Scientist: The target is an EthD domain-containing protein from Clonostachys: MVAINLTILYPNNDDIKFNFEYFVGTHVPKLTAALKDLGLVGWEVVKYSHGADGGVPAYQAGLILKWDDKEKLQAARDGPVKAELVADLPNFSNQKPTVLAGGIVSSS

The starting nanobody, numbered sequentially, is: EVQVVESGGGLVQPGGSLRLSCAASGFTFSDTLLDLGWYRQAPGNQHERVAIIFSGGSTEYPDSVKGRFTISRDNAKNTGYLQMNSLKSEDTAVYYCATAVDLGGWDFDLYWGQGTQVTVSS

Predicted complex (target, then binder):
């Protein structure tokens, strides 16, 4: 079984406008509900309060999506669900997130 | 260089119609388009999505414009369209076209046009 992680990090800077209430209350439920039918097996939403030095974090929010079937992840990318999730971005953020995909090579 | 440019805005009477165009360059709709959406913003308000068309051809509209607005695209012309019928004064806004472009894998970019003004005035 291959574990695959899609990590989405939302930036934090002086020009950012980020609606965390919409993100958690509307965007994430819509996204995860649609992705459960496409092979999503777990997810976490993170609100970053500070960096390691106690200062302002570079990212204010994160969404970690977990998959154990790489073909289903690929199908979700190619379907209308990916495009809708990208299109929902303006409803809660004025800046593009960082999106990272990677295989989990070690865990506990 | 990816660009999107809106056109077709203007002044129209209530009940009238306008057709907006979104001309794209630097990518092709048939190869890399994830979605094309139309958004509007009145002064002092946040953006509101009024139409979206996905790469597979499906469309979505909010209730405020459903039945009055129609989004379409012409892949051969690399152009999206918003047909706006039965226009109302509350439709007055700057209208923006935005495209999501597939960069392979899970990577993507969003490109916004500069906007075109639509004014519905009695």
């Amino acid at each position: 079984m291959v574990a695959i992680n899609l990590t989405i990090l939302y930036p934090n800077n002086d020009d950012i406008k980020f609606n965390f209430e919409y993100f958690v209350g509307t965007h994430v439920p819509k996204l995860t509900a649609a992705l459960k039918d496409l092979g999503l097996v777990g997810w976490e939403v993170v609100k970053y309060s500070h960096g390691a030095d106690g200062g302002v974090p570079a990212y204010q929010a994160g969404l970690i999506l977990k998959w154990d079937d790489k073909e289903k992840l690929q199908a979700a990318r190619d379907g209308p669900v990916k495009a809708e999730l990208v299109a929902d971005l303006p409803n809660f953020s004025n800046q593009k997130p960082t999106v990272l995909a990677g295989g989990i090579v070690s865990s506990s | 260089e990816v660009q999107v440019v809106e056109s077709g805005g203007g002044l129209v009477q209530p009940g009238g119609s306008l057709r907006l165009s979104c001309a794209a360059s630097g990518f092709t709709f048939s190869d890399t388009l994830l979605d094309l959406g139309w958004y509007r913003q009145a002064p002092g308000n946040q953006h509101e999505r009024v139409a979206i068309i996905f790469s597979g051809g499906s469309t979505e509209y909010p209730d405020s414009v459903k039945g009055r607005f129609t989004i379409s695209r012409d892949n051969a012309k690399n152009t999206g369209y918003l047909q706006m019928n039965s226009l109302k004064s509350e439709d007055t806004a700057v209208y923006y076209c935005a495209t999501a472009v597939d960069l392979g894998g899970w990577d993507f970019d969003l490109y916004w046009g500069q906007g075109t003004q639509v004014t519905v005035s009695s």

Colleague: All structures and outcomes here are model predictions, untested by experiment.

Scientist: Round one makes binder mutations p.Asp35Val, p.Val101Ile and p.Trp106Tyr. What happens?

Colleague: Asp35 touches target Ala87, Val101 has no steady partner, and Trp106 in CDR3 lies against target Leu6, Leu73, Arg77 and Val99. Predicted affinity increases, making this the working design. Tyr106 keeps those partners and adds target Ala101, Val35 still meets Ala87, and Ile101 stays free. Removing a charge beside alanine may help, but no mutation is isolated.

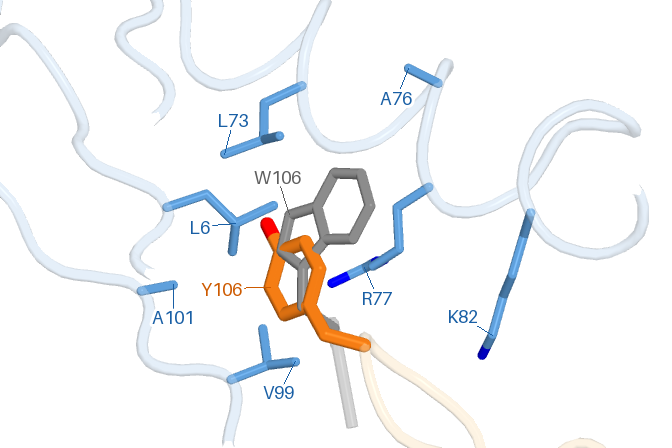
Binder p.Trp106Tyr near target Leu6, Leu73 and Arg77, with the old side chain gray, the new orange and target residues blue. These views use one predicted model apiece and draw its polar contacts as dashes; the text counts only contacts that most of the models share.

Scientist: What about p.Ile52Leu with p.Gly104Ile?

Colleague: Ile52 in CDR2 rests on target Ala87, and Gly104 grazes target Lys82. Predicted binding is much weaker, with no reliable pose. A branched side chain at 104 may distort CDR3.

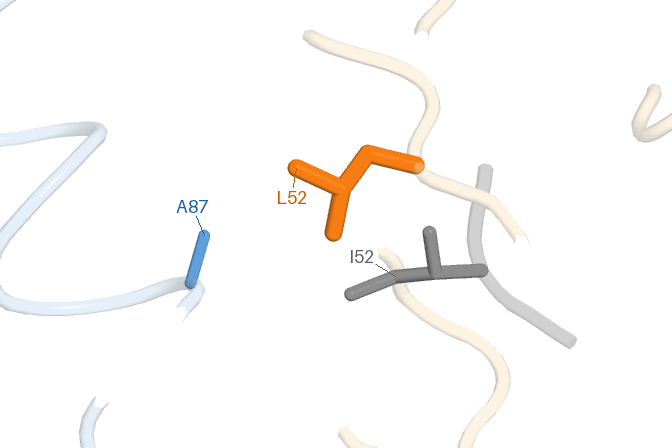
Binder p.Ile52Leu beside target Ala87.

Scientist: And p.Asp102Leu with p.Tyr106Glu?

Colleague: Asp102 forms a salt bridge with target Lys82, and Tyr106 covers the target's Leu6 and Leu73 patch. The modelled interface deteriorates sharply, and the binder's placement becomes uncertain. Losing the charge pair and putting an acid on a mostly hydrophobic patch could both hurt.

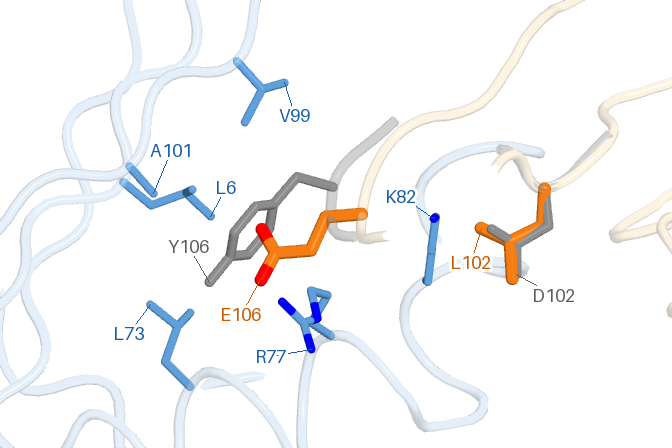
Binder p.Tyr106Glu and p.Asp102Leu, laid onto the earlier pose, near target Leu73 and Lys82.

Scientist: Round four pairs p.Gly105Ser with p.Tyr106Phe.

Colleague: Gly105 makes a backbone hydrogen bond to target Lys82, while Tyr106 occupies that same patch. Predicted affinity decreases, and the new contacts are unclear. The loop may need glycine's flexibility, tyrosine's hydroxyl, or both.

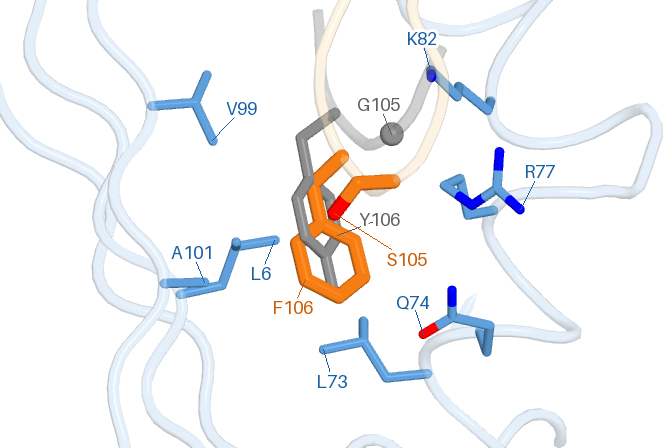
Binder p.Tyr106Phe and p.Gly105Ser near target Leu73, Arg77 and Lys82.

Scientist: How do p.Thr28Ser, p.Phe54Arg and p.Leu103Arg fare?

Colleague: Thr28 has no steady contact, Phe54 leans on target Ala83 and Glu84, and Leu103 brushes target Lys96. This variant is predicted to bind more weakly. Without a dependable pose, the contacts offer no explanation.

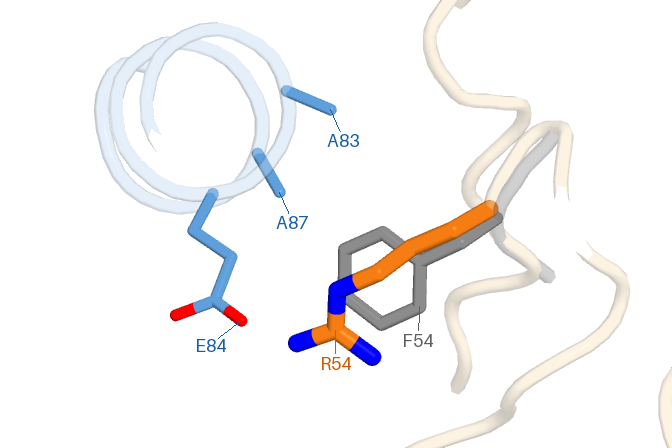
Binder p.Phe54Arg near target Ala83, Glu84 and Ala87.

Scientist: What if p.Phe54Arg comes with p.Thr32Pro?

Colleague: Phe54 again starts against target Ala83 and Glu84, and Thr32 has no regular partner. The modelled interface improves, and both mutations are kept. Arg54 forms a salt bridge with Glu84, while binder framework residues Tyr39, Gln41 and Gln46 gain contacts with target Asn91, Lys17 and Asn19, respectively. Charge pairing plausibly helps, but Arg54 was also in the previous variant, so its company matters. Pro32 may stiffen CDR1.

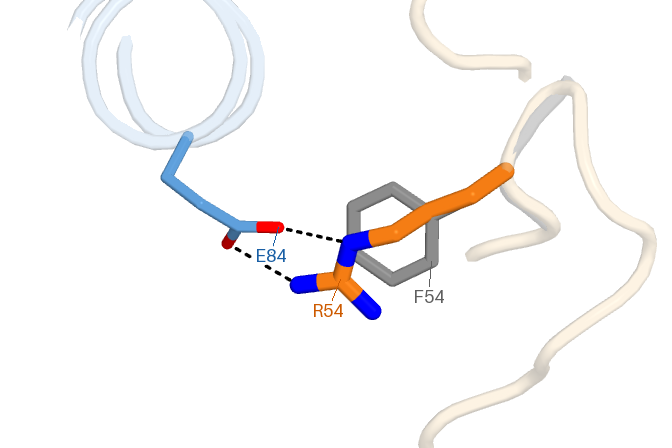
Binder p.Phe54Arg beside target Glu84, with the old binder laid onto the new pose.

Scientist: Next are p.Leu34Val, p.Ala100Tyr and p.Gly104Asp.

Colleague: Leu34 contacts target Ala83 and Val86, while Ala100 and Gly104 skim target Val86 and Lys82, respectively. Predicted affinity decreases steeply, and no clear pose emerges. Tyrosine may be too large for position 100.

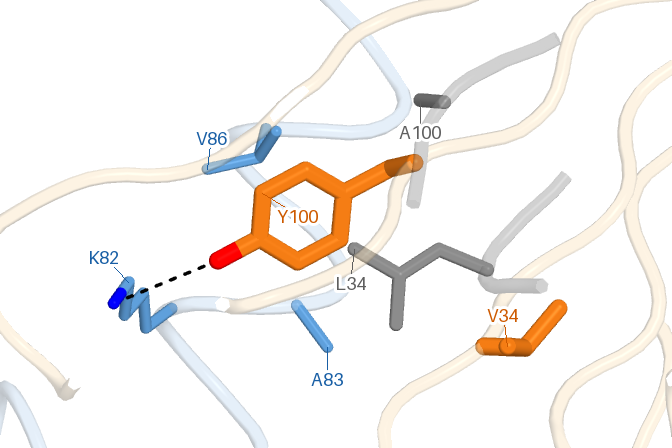
Binder p.Ala100Tyr and p.Leu34Val near target Lys82, Ala83 and Val86.

Scientist: And p.Leu103Arg alone?

Colleague: Leu103 now has no steady target contact. Predicted binding is stronger, so Arg103 joins the working design. It has no steady partner either, leaving the gain unexplained by contacts, though arginine may suit an exposed position.

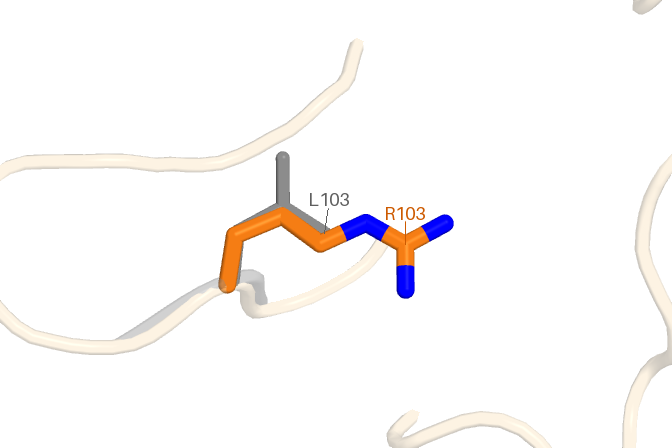
Binder p.Leu103Arg, with no target residue close enough to draw.

Scientist: Round nine combines p.Leu34Tyr and p.Leu110Ser.

Colleague: Leu34 sits on target Ala83 and Val86, and Leu110 nestles against target Leu89, Asn94, Gln95 and Lys96. The variant is predicted to bind far more weakly and cannot be placed reliably. Serine probably gives up hydrophobic packing, and tyrosine may crowd the target helix.

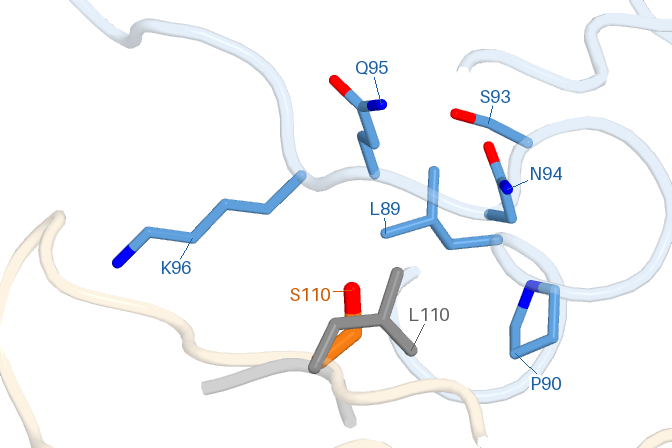
Binder p.Leu110Ser, laid onto the earlier pose, near target Leu89, Asn94 and Gln95.

Scientist: What comes of p.Leu34Ile, p.Gly104Pro and p.Tyr106Phe?

Colleague: Leu34 and Tyr106 start with the same partners as before, and Gly104's backbone now hydrogen-bonds to target Lys82. The modelled interface deteriorates greatly. Ile34 keeps its contacts, Phe106 loses target Ala101, and Pro104 only grazes Lys82, which bonds to binder Arg103's backbone instead. Binder His47 also loses hydrogen bonds to the backbone of target Pro90 and Asn91. The binder may have shifted, though the responsible mutation is unclear.

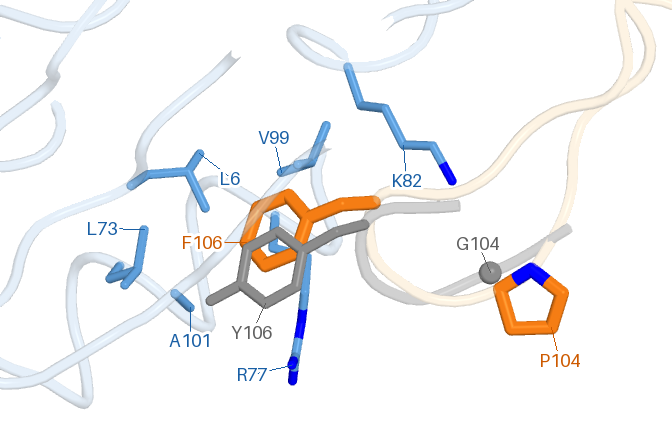
Binder p.Tyr106Phe and p.Gly104Pro near target Leu73, Lys82 and Ala101.

Scientist: How about p.Tyr106Trp with p.Leu110Lys?

Colleague: Tyr106 covers the target's Leu73 patch, and Leu110 lies by target Leu89 and Lys96. Predicted binding is far weaker, with no trustworthy pose. The new lysine may be repelled by Lys96 and costly to bury.

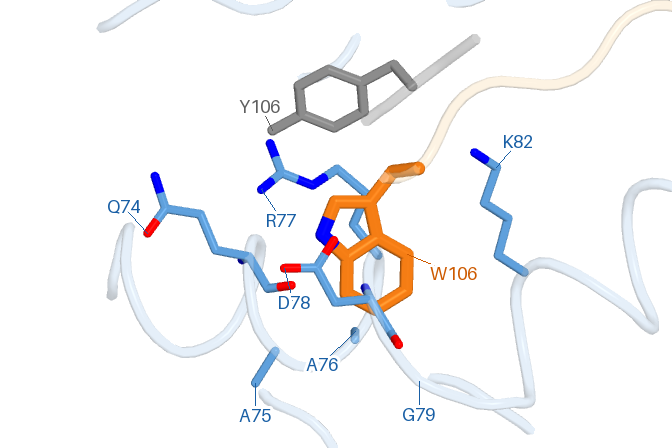
Binder p.Tyr106Trp, laid onto the earlier pose, near target Arg77 and Lys82.

Scientist: And p.Tyr106Trp with p.Val35Phe?

Colleague: Val35 touches target Ala87, and Tyr106's contacts extend to target Ala101. Predicted affinity decreases. Phe35 adds target Val86, and binder Tyr39 gains a hydrogen bond to Ala87's backbone. However, Trp106 loses Ala101, and the framework loses contacts with target Lys17 and Asn91. The larger rings may nudge the framework away.

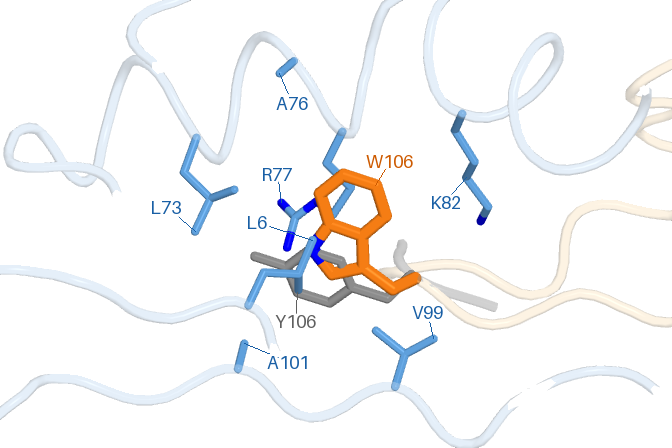
Binder p.Tyr106Trp near target Leu6, Val99 and Ala101.

Scientist: Round thirteen joins p.Tyr106Trp to p.Leu110Asp.

Colleague: The old residues contact the target around Leu73 and Leu89, respectively. The modelled interface deteriorates severely, leaving no definite pose. Despite target Lys96 nearby, aspartate seems a poor substitute for leucine's nonpolar surface.

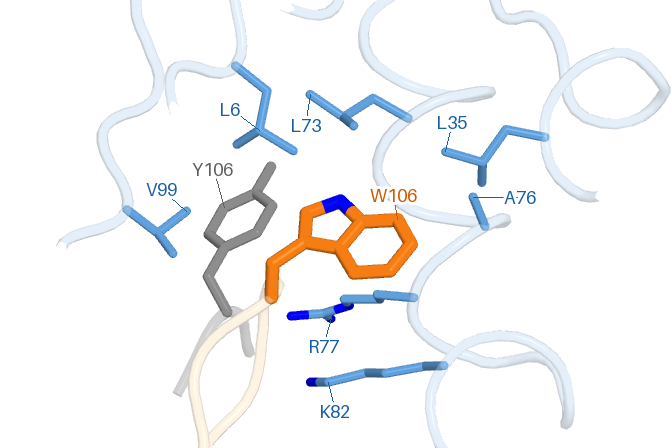
Binder p.Tyr106Trp near target Leu6, Leu35 and Leu73.

Scientist: What about p.Tyr106Trp with p.Leu110Thr?

Colleague: Tyr106 and Leu110 start on those same patches. Predicted binding is again much weaker, and the pose is unresolved. Trp106 kept a pose and cost less in round twelve, with Leu110 intact, which suggests that losing leucine does much of the damage.

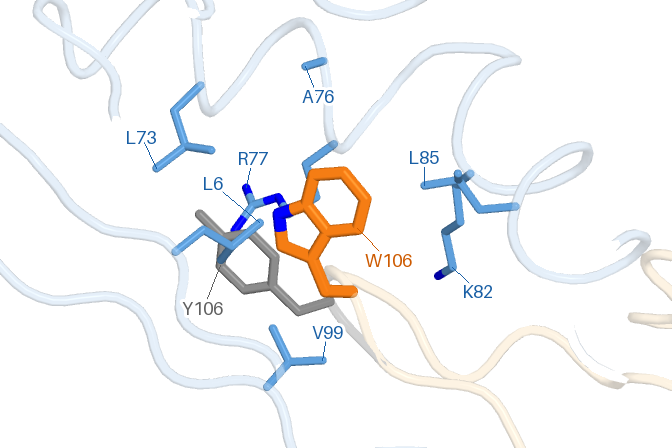
Binder p.Tyr106Trp near target Leu73, Arg77 and Leu85.

Scientist: Next come p.Thr28Ser and p.Gly104Pro.

Colleague: Thr28 has no steady partner, and Gly104's backbone bonds to target Lys82. This variant is predicted to bind more tightly and becomes the working design. Ser28 stays free, and Pro104 gives up that bond. Binder Ala100 gains packing against target Val86 and Pro90, as does binder Asp102 against Lys82, while binder Leu34 and Ala98 lose theirs. Proline may set a useful loop shape, which would point to the other mutations as round ten's problem.

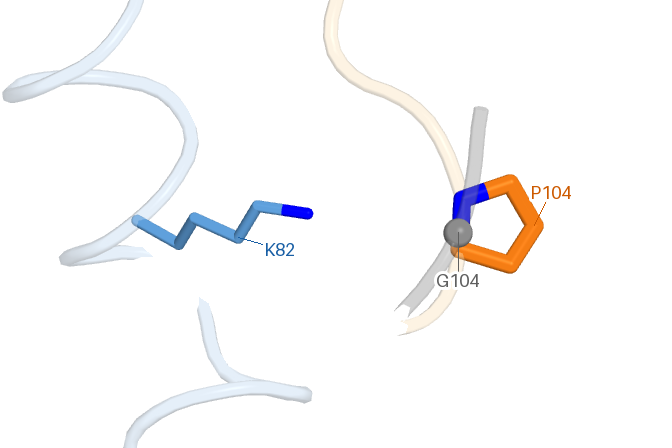
Binder p.Gly104Pro beside target Lys82.

Scientist: What do p.Ala98Ile and p.Asp102Gln do?

Colleague: Ala98 just reaches target Pro90. Asp102 touches target Ala83 and forms the salt bridge with target Lys82. Predicted affinity decreases sharply. Ile98 presses on Pro90, but Gln102 hardly meets Lys82, and framework contacts with target Lys17 and Asn91 are lost. Both the missing charge and the added bulk could contribute.

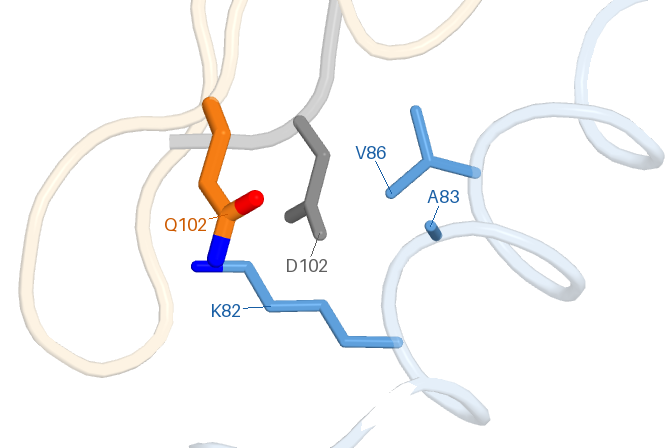
Binder p.Asp102Gln near target Lys82, Ala83 and Val86.

Scientist: And p.Asp102Glu with p.Phe108Trp?

Colleague: Asp102 pairs with target Lys82. Phe108 lies against target Val86, Leu89, Lys96 and Pro97, with a backbone hydrogen bond to Lys96. Predicted binding is weaker. Trp108 keeps those contacts and adds target Val99, while Glu102 touches Lys82 and Val86 without a salt bridge. The acid's length probably matters as well as its charge.

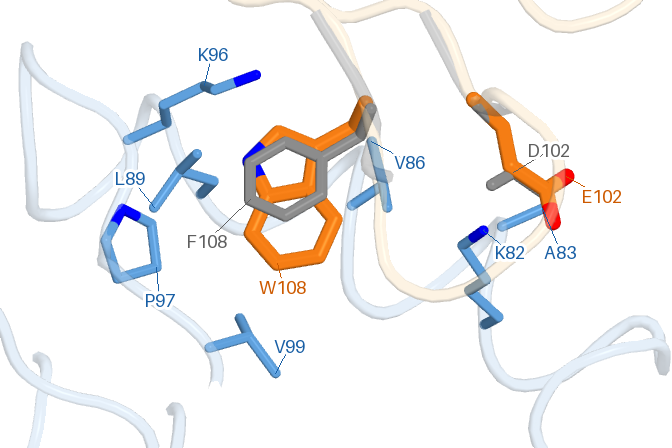
Binder p.Phe108Trp and p.Asp102Glu near target Lys82, Val86 and Pro97.

Scientist: Round eighteen brings p.Pro104Trp and p.Asp107Arg.

Colleague: Pro104 brushes target Lys82. Asp107 makes a backbone hydrogen bond to that lysine and a salt bridge with target Lys96. The modelled interface deteriorates greatly, with no credible pose. Reversing the charge near these lysines likely causes repulsion, and tryptophan may reshape the loop.

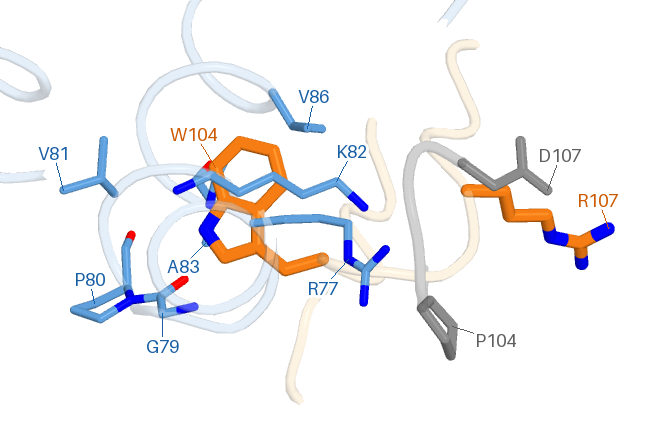
Binder p.Pro104Trp and p.Asp107Arg, laid onto the earlier pose, near target Arg77, Lys82 and Val86.

Scientist: Which design is best overall?

Colleague: The working design from round fifteen, predicted to bind far more tightly than the start. It carries p.Thr28Ser, p.Thr32Pro, p.Asp35Val, p.Phe54Arg, p.Val101Ile, p.Leu103Arg, p.Gly104Pro and p.Trp106Tyr.

Its sequence is: EVQVVESGGGLVQPGGSLRLSCAASGFSFSDPLLVLGWYRQAPGNQHERVAIIRSGGSTEYPDSVKGRFTISRDNAKNTGYLQMNSLKSEDTAVYYCATAIDRPGYDFDLYWGQGTQVTVSS

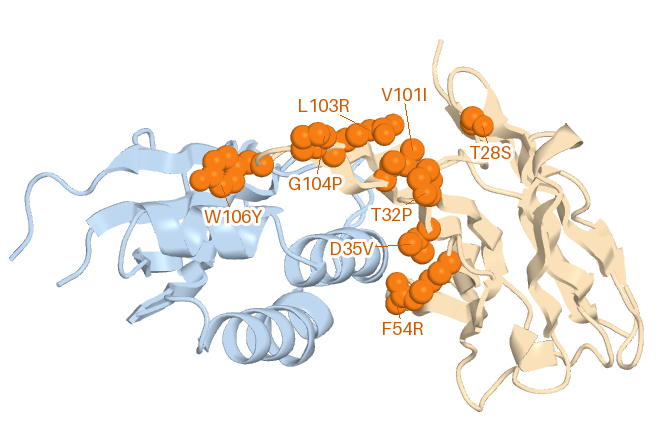
The final complex, with the target pale blue, the binder pale orange and side chains that differ from the start as orange spheres.

Scientist: So what does this target want from a binder?

Colleague: The predictions favor a CDR3 that combines hydrophobic anchors with acids. Binder Tyr106 covers target Leu6, Leu73, Arg77 and Ala101, while binder Phe108 and Leu110 gather around target Leu89. Binder Asp102 and Asp107 pair with target Lys82 and Lys96, and the loop's backbone also holds Lys82 on either side of binder Pro104.

Outside CDR3, they favor a compact valine at binder position 35 against target Ala87 and an arginine at 54 facing target Glu84. The framework contributes too: binder Tyr39, His47 and Trp112 meet target Pro90, and binder Gln41 and Tyr96 hydrogen-bond to target Lys17.

Since most mutations came in groups, the cautions are inferences. The predictions disfavor polar or charged replacements for binder Leu110, exchanging Tyr106, altering either CDR3 aspartate that pairs with these lysines, and adding bulk at binder positions 35, 98 or 100.